# Side-chain chemistry of a minibinder against a DUF2442 protein

The site on this DUF2442 domain-containing protein, from a Deltaproteobacteria bacterium, posed a mixed chemical problem. Its loops and helices placed aromatic and aliphatic groups beside carboxylates, so a binder had to cover nonpolar surface without stranding charges.

Target sequence: MISIKTAKHLGDYRIRLKFSNNLVGVADLEDTITNDRRSVFRELSDSVKFRDFRTDGYTICWGNGLDLAPEYLFFLAFRNDPTWQHQFFDWGYLKLEATEAAA

Starting 92-residue minibinder: MEELLEELRKRLIKAFEKAIEKGLPPVSIDSKLRKVVKEFLEERPDLDPEVREALKRKMGNAIRSFFIFLLVKDGDIEPEEAKEKLIKLLNQ

Folding the sequences together gives this model.
């Protein structure tokens, strides 16, 4: 299973991540943070609170209880990479509209 | 193998029920479910590769259930309906 080795805030909602498979990518969490009105996301629109994440050796998490799956972060970082699309489907991140890929 | 699938299913359903009760956002529910599967597999390092792959497919079904919670978030279905749909997916 994939995990997060290191994480660095790059400003705005962008986090540079090194994954356990040694790939490095940038996850942009702007849509994740701004498309949901729940208080846990509104709190993270504050850049001081957003940058105050930590890793537990598996993924990243914030003090307000939010954590995100390493698979989700990898999806955000590599979502346009054609070599990973089958993996994203298997992980469930490609929508059900992609039923043509589901067999 | 059926006993392992049943135990994993129970853990996933319990995690879903807790997440619904707490009002967790869909991406946090996603994280909790994947962690349940990860920890379940780590407790059992000697699993037959075929069994391990079957358990990973249960993770995929759990993620498809993620879209059901998006419908609840948008107000398109009630939380109880989302729970029933989730249970059906996990029983596959």
């Amino acid at each position: 299973m994939i995990s997060i080795k290191t994480a660095k805030h790059l400003g705005d909602y962008r986090i540079r991540l090194k994954f356990s498979n040694n790939l490095v990518g940038v996850a942009d969490l702007e849509d994740t943070i701004t498309n949901d009105r729940r208080s846990v996301f509104r709190e993270l629109s504050d850049s001081v609170k957003f940058r105050d994440f930590r890793t537990d050796g598996y993924t990243i998490c914030w003090g307000n209880g939010l954590d995100l799956a390493p698979e989700y972060l990898f999806f955000l970082a590599f979502r346009n990479d054609p070599t990973w699309q089958h993996q994203f489907f298997d992980w469930g991140y490609l929508k059900l509209e992609a039923t043509e890929a589901a067999a | 193998m059926e006993e392992l699938l049943e135990e994993l299913r129970k853990r996933l359903i319990k995690a879903f029920e807790k997440a619904i009760e707490k009002g967790l956002p869909p991406v946090s529910i996603d994280s909790k479910l994947r962690k349940v599967v990860k920890e379940f597999l780590e407790e059992r390092p000697d699993l037959d590769p075929e069994v391990r792959e079957a358990l990973k497919r249960k993770m995929g079904n759990a993620i498809r259930s993620f879209f059901i919670f998006l419908l609840v978030k948008d107000g398109d279905i009630e939380p109880e309906e989302a729970k029933e749909k989730l249970i059906k997916l996990l029983n596959q």

All structures and mutational effects were computed, not measured. Each trial mutated the best binder so far, the incumbent, and was compared with it.

## Trial 1: Lys38Glu/Phe67Tyr

Lys38Glu/Phe67Tyr was predicted to bind far more loosely than the starting design. Binder Lys38 in helix 2 had packed on target Tyr58, and Phe67 in helix 3 on target Gly92 and Lys95. With the charge reversed and a hydroxyl added, no reliable pose emerged.

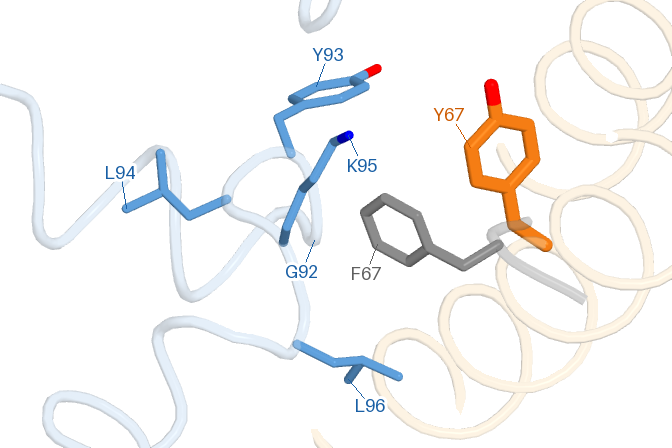
Phe67Tyr overlaid on the earlier pose, with the old side chain gray, the new one orange and target Gly92 through Leu96 blue. Throughout, dashed lines are the polar contacts of just the one model drawn; a bond that most other predictions lack is treated as absent in the text.

## Trial 2: Pro25Gly/Asp30Val

Against the incumbent, Pro25Gly/Asp30Val was modelled as much weaker. The binder's loop proline had rested on target Arg38, Val40 and Phe41, while Asp30 in helix 2 hydrogen-bonded to target Tyr93. Glycine lacked the ring and valine the acceptor; either could have left the pose unresolved.

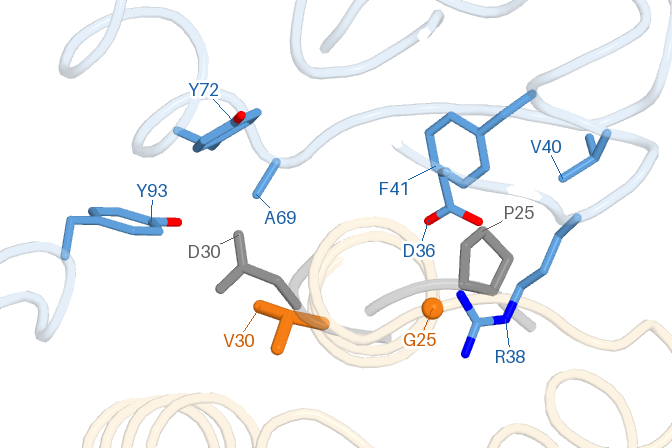
Pro25Gly/Asp30Val with target Arg38, Val40, Phe41 and Tyr93.

## Trial 3: Leu24Met/Lys38Phe

Predicted affinity following Leu24Met/Lys38Phe was much higher. Binder Leu24, in the loop, had only grazed target Arg38, whereas methionine packed on target Val40 and Gly65. Phe38 retained target Tyr58 and added Ser3.

The pose shifted: binder Pro25 reached target Leu66 and binder Ser28 hydrogen-bonded to target Asp67, while binder Gly23 lost its hydrogen bond to target Arg38. Improved nonpolar coverage was a plausible cause, although neither mutation could be credited alone. Both were carried forward.

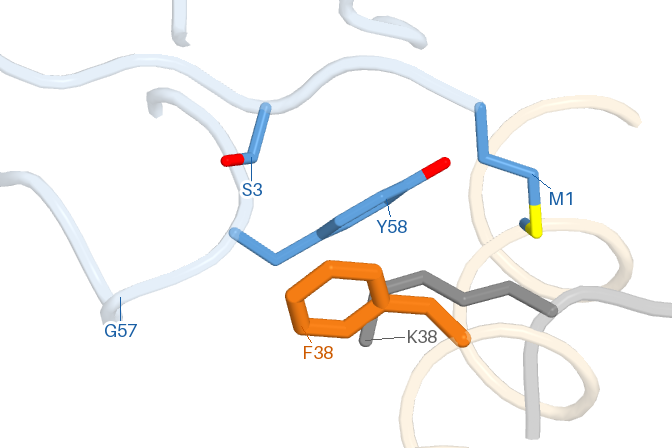
Lys38Phe with target Met1, Ser3 and Tyr58.

## Trial 4: Val27His

Val27His was expected to loosen binding greatly. In helix 2, histidine kept valine's contacts with target Leu68 and Tyr72 and added Phe41, but binder Ser31 and Lys32 lost hydrogen bonds to the target backbone. The larger, polar ring may have fitted this nonpolar patch poorly and displaced the helix.

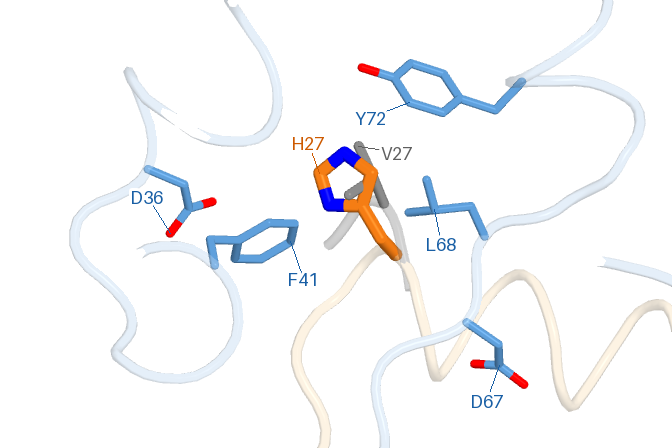
Val27His with target Phe41, Leu68 and Tyr72.

## Trial 5: Phe38Leu

Relative to the incumbent, Phe38Leu gave stronger predicted binding. Leucine stayed on target Tyr58 and exchanged target Ser3 for Met1. Binder Met24 gained target Leu66, and binder Val27 formed a backbone hydrogen bond with target Ala69, although binder Asp30 lost its bond to target Tyr93. The smaller hydrophobe perhaps seated helix 2 better. Leu38 was retained.

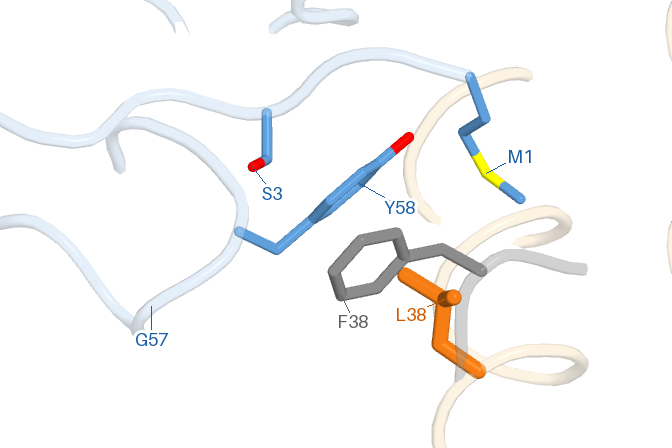
Phe38Leu with target Met1, Ser3 and Tyr58.

## Trial 6: Lys22Arg/Asp30Asn

Computed affinity fell sharply with Lys22Arg/Asp30Asn. Binder position 22, in helix 1, only skimmed the target with either side chain. Asn30 removed a negative charge near target Glu71 but largely withdrew from target Ala69. These modest changes did not account for so large a loss.

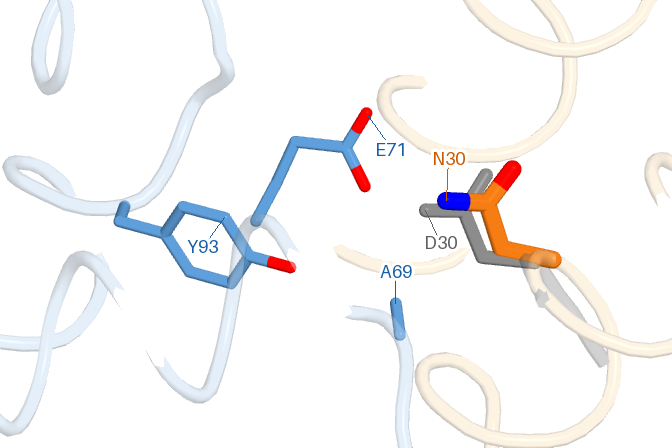
Asp30Asn with target Ala69, Glu71 and Tyr93.

## Trial 7: Met24Gln

Met24Gln was predicted to be a far looser binder. Methionine had covered target Val40, Gly65 and Leu66; glutamine merely brushed Gly65. Binder Val27 and Ser28 also lost hydrogen bonds to the target backbone. Because the two side chains were similar in length, the result suggested a need for nonpolar character here.

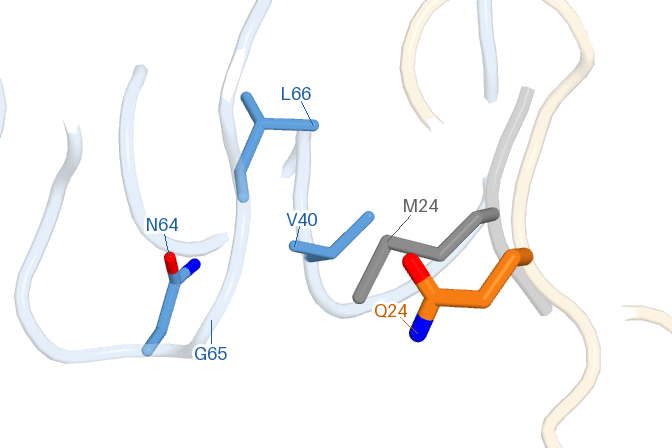
Met24Gln with target Val40, Gly65 and Leu66.

## Trial 8: Leu38Val/Arg64Trp

Beside the incumbent, Leu38Val/Arg64Trp was computed to be much weaker, and its placement was uncertain. Binder Leu38 had touched target Met1 and Tyr58, and Arg64 in helix 3 had lain against target Trp91. Valine's shorter reach or tryptophan's bulk could have been responsible.

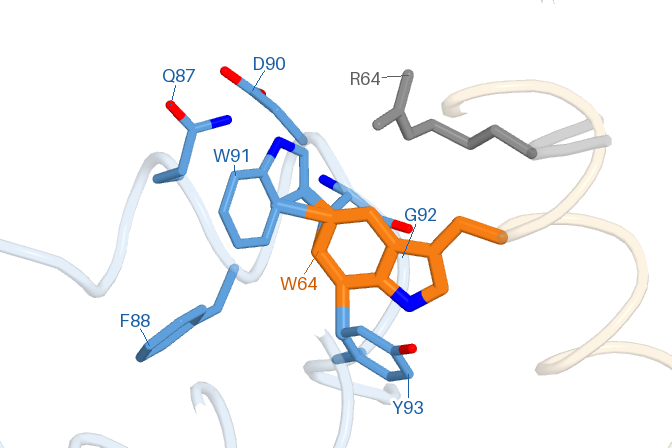
Arg64Trp with target Asp90, Trp91 and Tyr93.

## Trial 9: Met24Asp/Ser31Pro

Modelled affinity after Met24Asp/Ser31Pro was far lower, with no dependable pose. Aspartate replaced the binder's nonpolar contact to target Val40 and Leu66 with a charge. Proline removed the hydroxyl that had bonded to target Asp67 and may also have distorted helix 2.

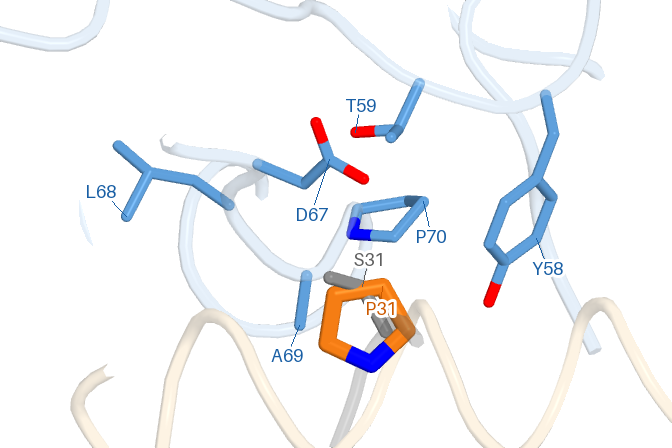
Ser31Pro with target Asp67, Leu68 and Ala69.

## Trial 10: Pro26Val

Pro26Val produced much looser predicted binding. Both residues made only marginal contact with target Arg38, yet binder Met24 lost its packing on target Val40, Gly65 and Leu66. Proline, at the start of helix 2, probably acted indirectly by shaping the preceding loop.

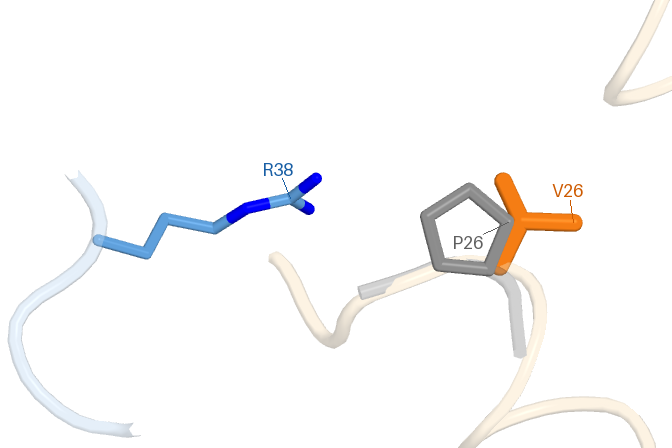
Pro26Val with target Arg38.

## Trial 11: Lys32Asn/Arg34Ile

Lys32Asn/Arg34Ile was modelled as far weaker than the incumbent. In helix 2, Lys32 had formed a salt bridge with target Asp67 and a hydrogen bond to the backbone of target Gly65; asparagine offered only a hydrogen bond to Asp67. Ile34 kept arginine's contact with target Met1 and added Tyr58. The lost charge pairing may have outweighed that packing.

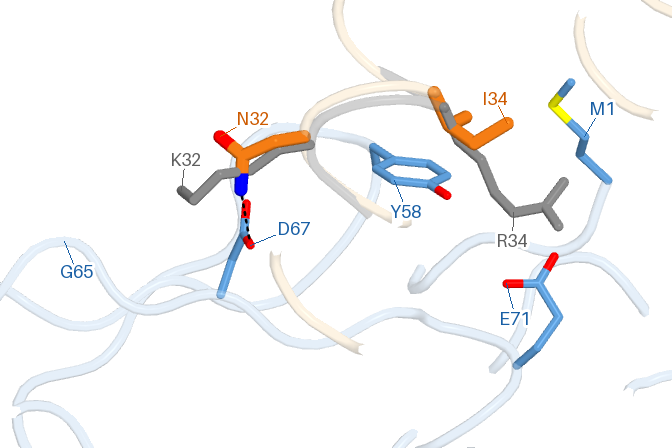
Lys32Asn/Arg34Ile with target Met1, Tyr58, Gly65 and Asp67.

## Trial 12: Asp30His/Leu38Lys

Expected affinity following Asp30His/Leu38Lys was much lower. Binder His30 remained on target Ala69 without the like charge near Glu71. Binder Lys38 kept target Tyr58 but lost Met1. Relieving the apparent repulsion again brought no net gain, although restoring lysine could have masked a benefit.

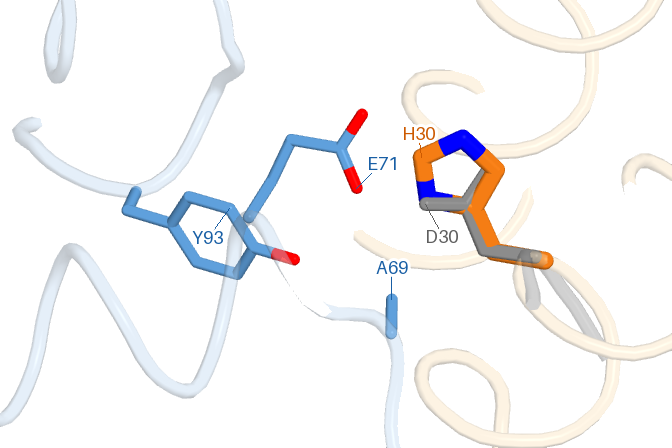
Asp30His with target Ala69, Glu71 and Tyr93.

## Trial 13: Lys22Arg/Lys35Glu

Lys22Arg/Lys35Glu was predicted to loosen binding severely. Binder Lys35, in helix 2, had paired with target Asp56 and packed on Tyr58; glutamate made no stable contact. The binder adopted a different pose, with its previously peripheral position 22 forming a salt bridge to target Asp67. Charge reversal beside the target's acids plausibly disfavored the original arrangement.

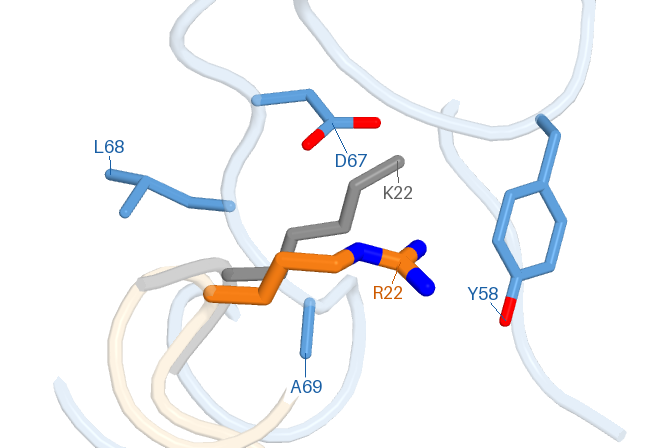
Lys22Arg with target Asp67, Leu68 and Ala69, the old binder overlaid on the new pose.

## Trial 14: Val27Ile/Leu38Met

Compared with the incumbent, Val27Ile/Leu38Met was computed to bind far more weakly and could not be placed reliably. Binder Val27 had packed on target Leu68 and Tyr72, and Leu38 on target Met1 and Tyr58. Both replacements were nonpolar, suggesting that shape mattered at one or both positions.

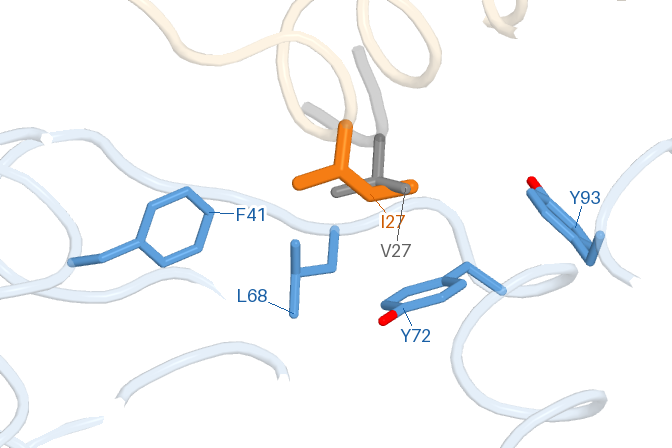
Val27Ile with target Phe41, Leu68 and Tyr72.

## Trial 15: Val27Leu/Arg64Tyr

Predicted affinity dropped steeply after Val27Leu/Arg64Tyr, and no convincing pose remained. Leucine enlarged the binder side chain facing target Leu68 and Tyr72, while tyrosine replaced the flexible cation against target Trp91. Crowding at position 27 would fit the histidine and isoleucine results, but Tyr64 could also have contributed.

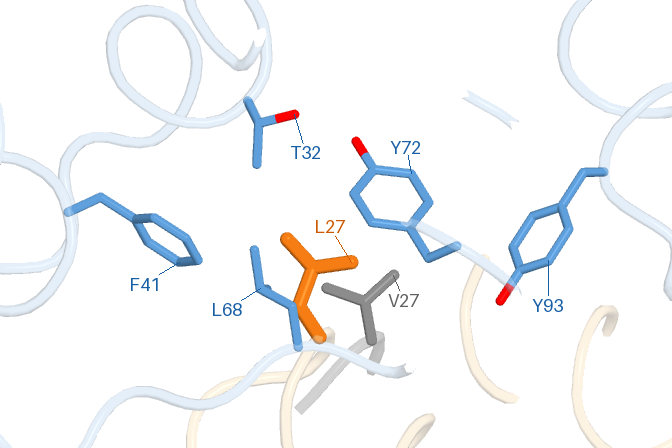
Val27Leu with target Phe41, Leu68 and Tyr72.

## Trial 16: Arg64Lys/Leu71Phe

Arg64Lys/Leu71Phe was expected to bind more loosely. Binder position 64 moved from target Trp91 to Asp90. Further along helix 3, Leu71 had scarcely touched target Gly92, whereas phenylalanine packed on target Tyr93. That aromatic contact may not have compensated for losing arginine against the indole.

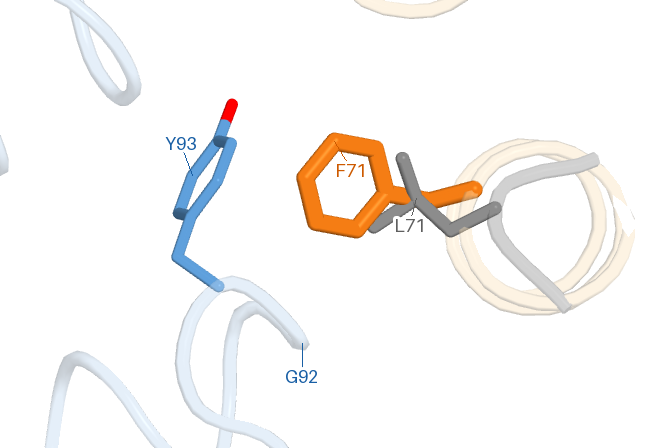
Leu71Phe with target Gly92 and Tyr93.

## Trial 17: Gly60Glu/Phe67Leu

Against the incumbent, Gly60Glu/Phe67Leu was modelled as stronger. In helix 3, Glu60 packed on target Met1, where glycine had made no steady contact. Leu67 only brushed target Trp91 and Tyr93, giving up phenylalanine's packing on the latter.

Binder Val27 and Leu71 now reached target Tyr93, and binder Arg64 formed a salt bridge with target Glu71, while binder Arg34 left target Met1. The smaller Leu67 may have permitted this repacking, but its effect was not isolated. Both mutations were kept.

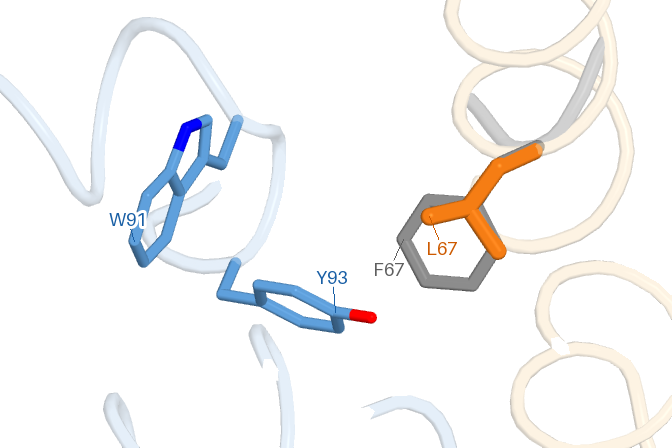
Phe67Leu with target Trp91 and Tyr93.

## Trial 18: Ser31Ala/Glu60Gln

Computed affinity following Ser31Ala/Glu60Gln was far lower. Binder Ser31 had hydrogen-bonded to target Asp67 and packed on Ala69, and Glu60 had touched target Met1. The pose changed, and neither replacement held a contact. Loss of either the hydroxyl or the charge might have been responsible.

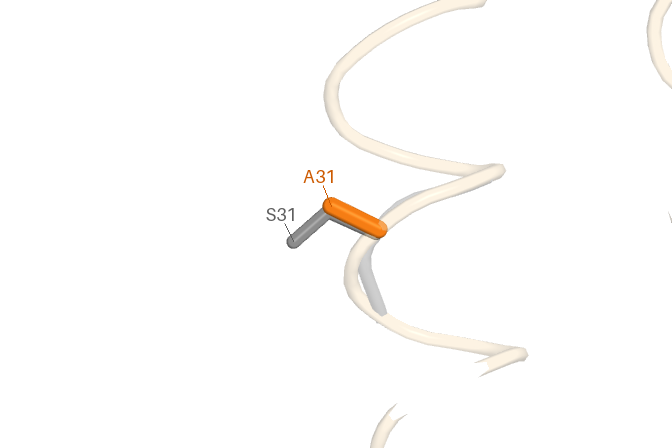
Ser31Ala, with the old binder overlaid on the new pose and no target residue near enough to draw.

## The resulting design

The best design overall came from trial 17 and carried Leu24Met/Lys38Leu/Gly60Glu/Phe67Leu. It had a confidently modelled interface and was predicted to bind far more tightly than the starting design.

Final sequence: MEELLEELRKRLIKAFEKAIEKGMPPVSIDSKLRKVVLEFLEERPDLDPEVREALKRKMENAIRSFLIFLLVKDGDIEPEEAKEKLIKLLNQ

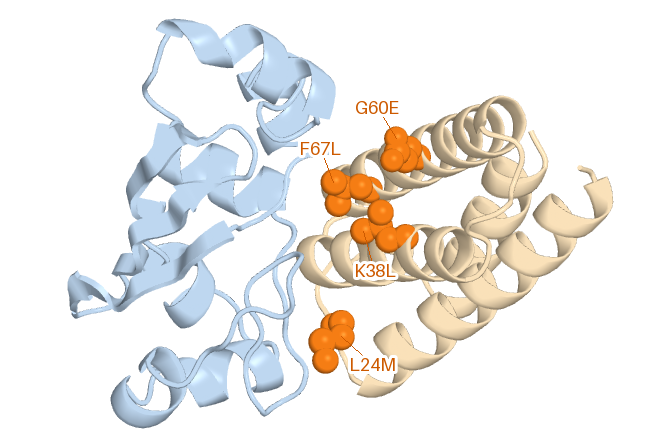
The final complex, with the target pale blue, the binder pale orange and side chains differing from the start as orange spheres.

## What the predictions favored

The predictions favored a polar center flanked by closely fitted nonpolar contacts. Binder Ser28, Ser31, Lys32 and Lys35 supplied hydroxyls and positive charges to target Asp67, with Lys35 also reaching target Asp56. On one side, nonpolar binder Met24 covered target Val40 and Leu66, apparently positioned by the prolines that followed it. Compact binder Val27 sat against target Tyr72 and Tyr93. On the other side, leucine was preferred to phenylalanine at binder position 38, against target Met1 and Tyr58.

In helix 3, binder Arg64 engaged target Glu71 and Trp91, Ile68 and Leu71 covered target Trp91 and Tyr93, and Glu60 with Leu67 was favored as a pair.

The clearest changes to avoid were glutamine at binder position 24, valine at 26 and histidine at 27, each tested alone. Paired mutations argued more tentatively against enlarging Val27, replacing Asp30 or Arg64, and removing the hydroxyl or positive charges facing the target's aspartates.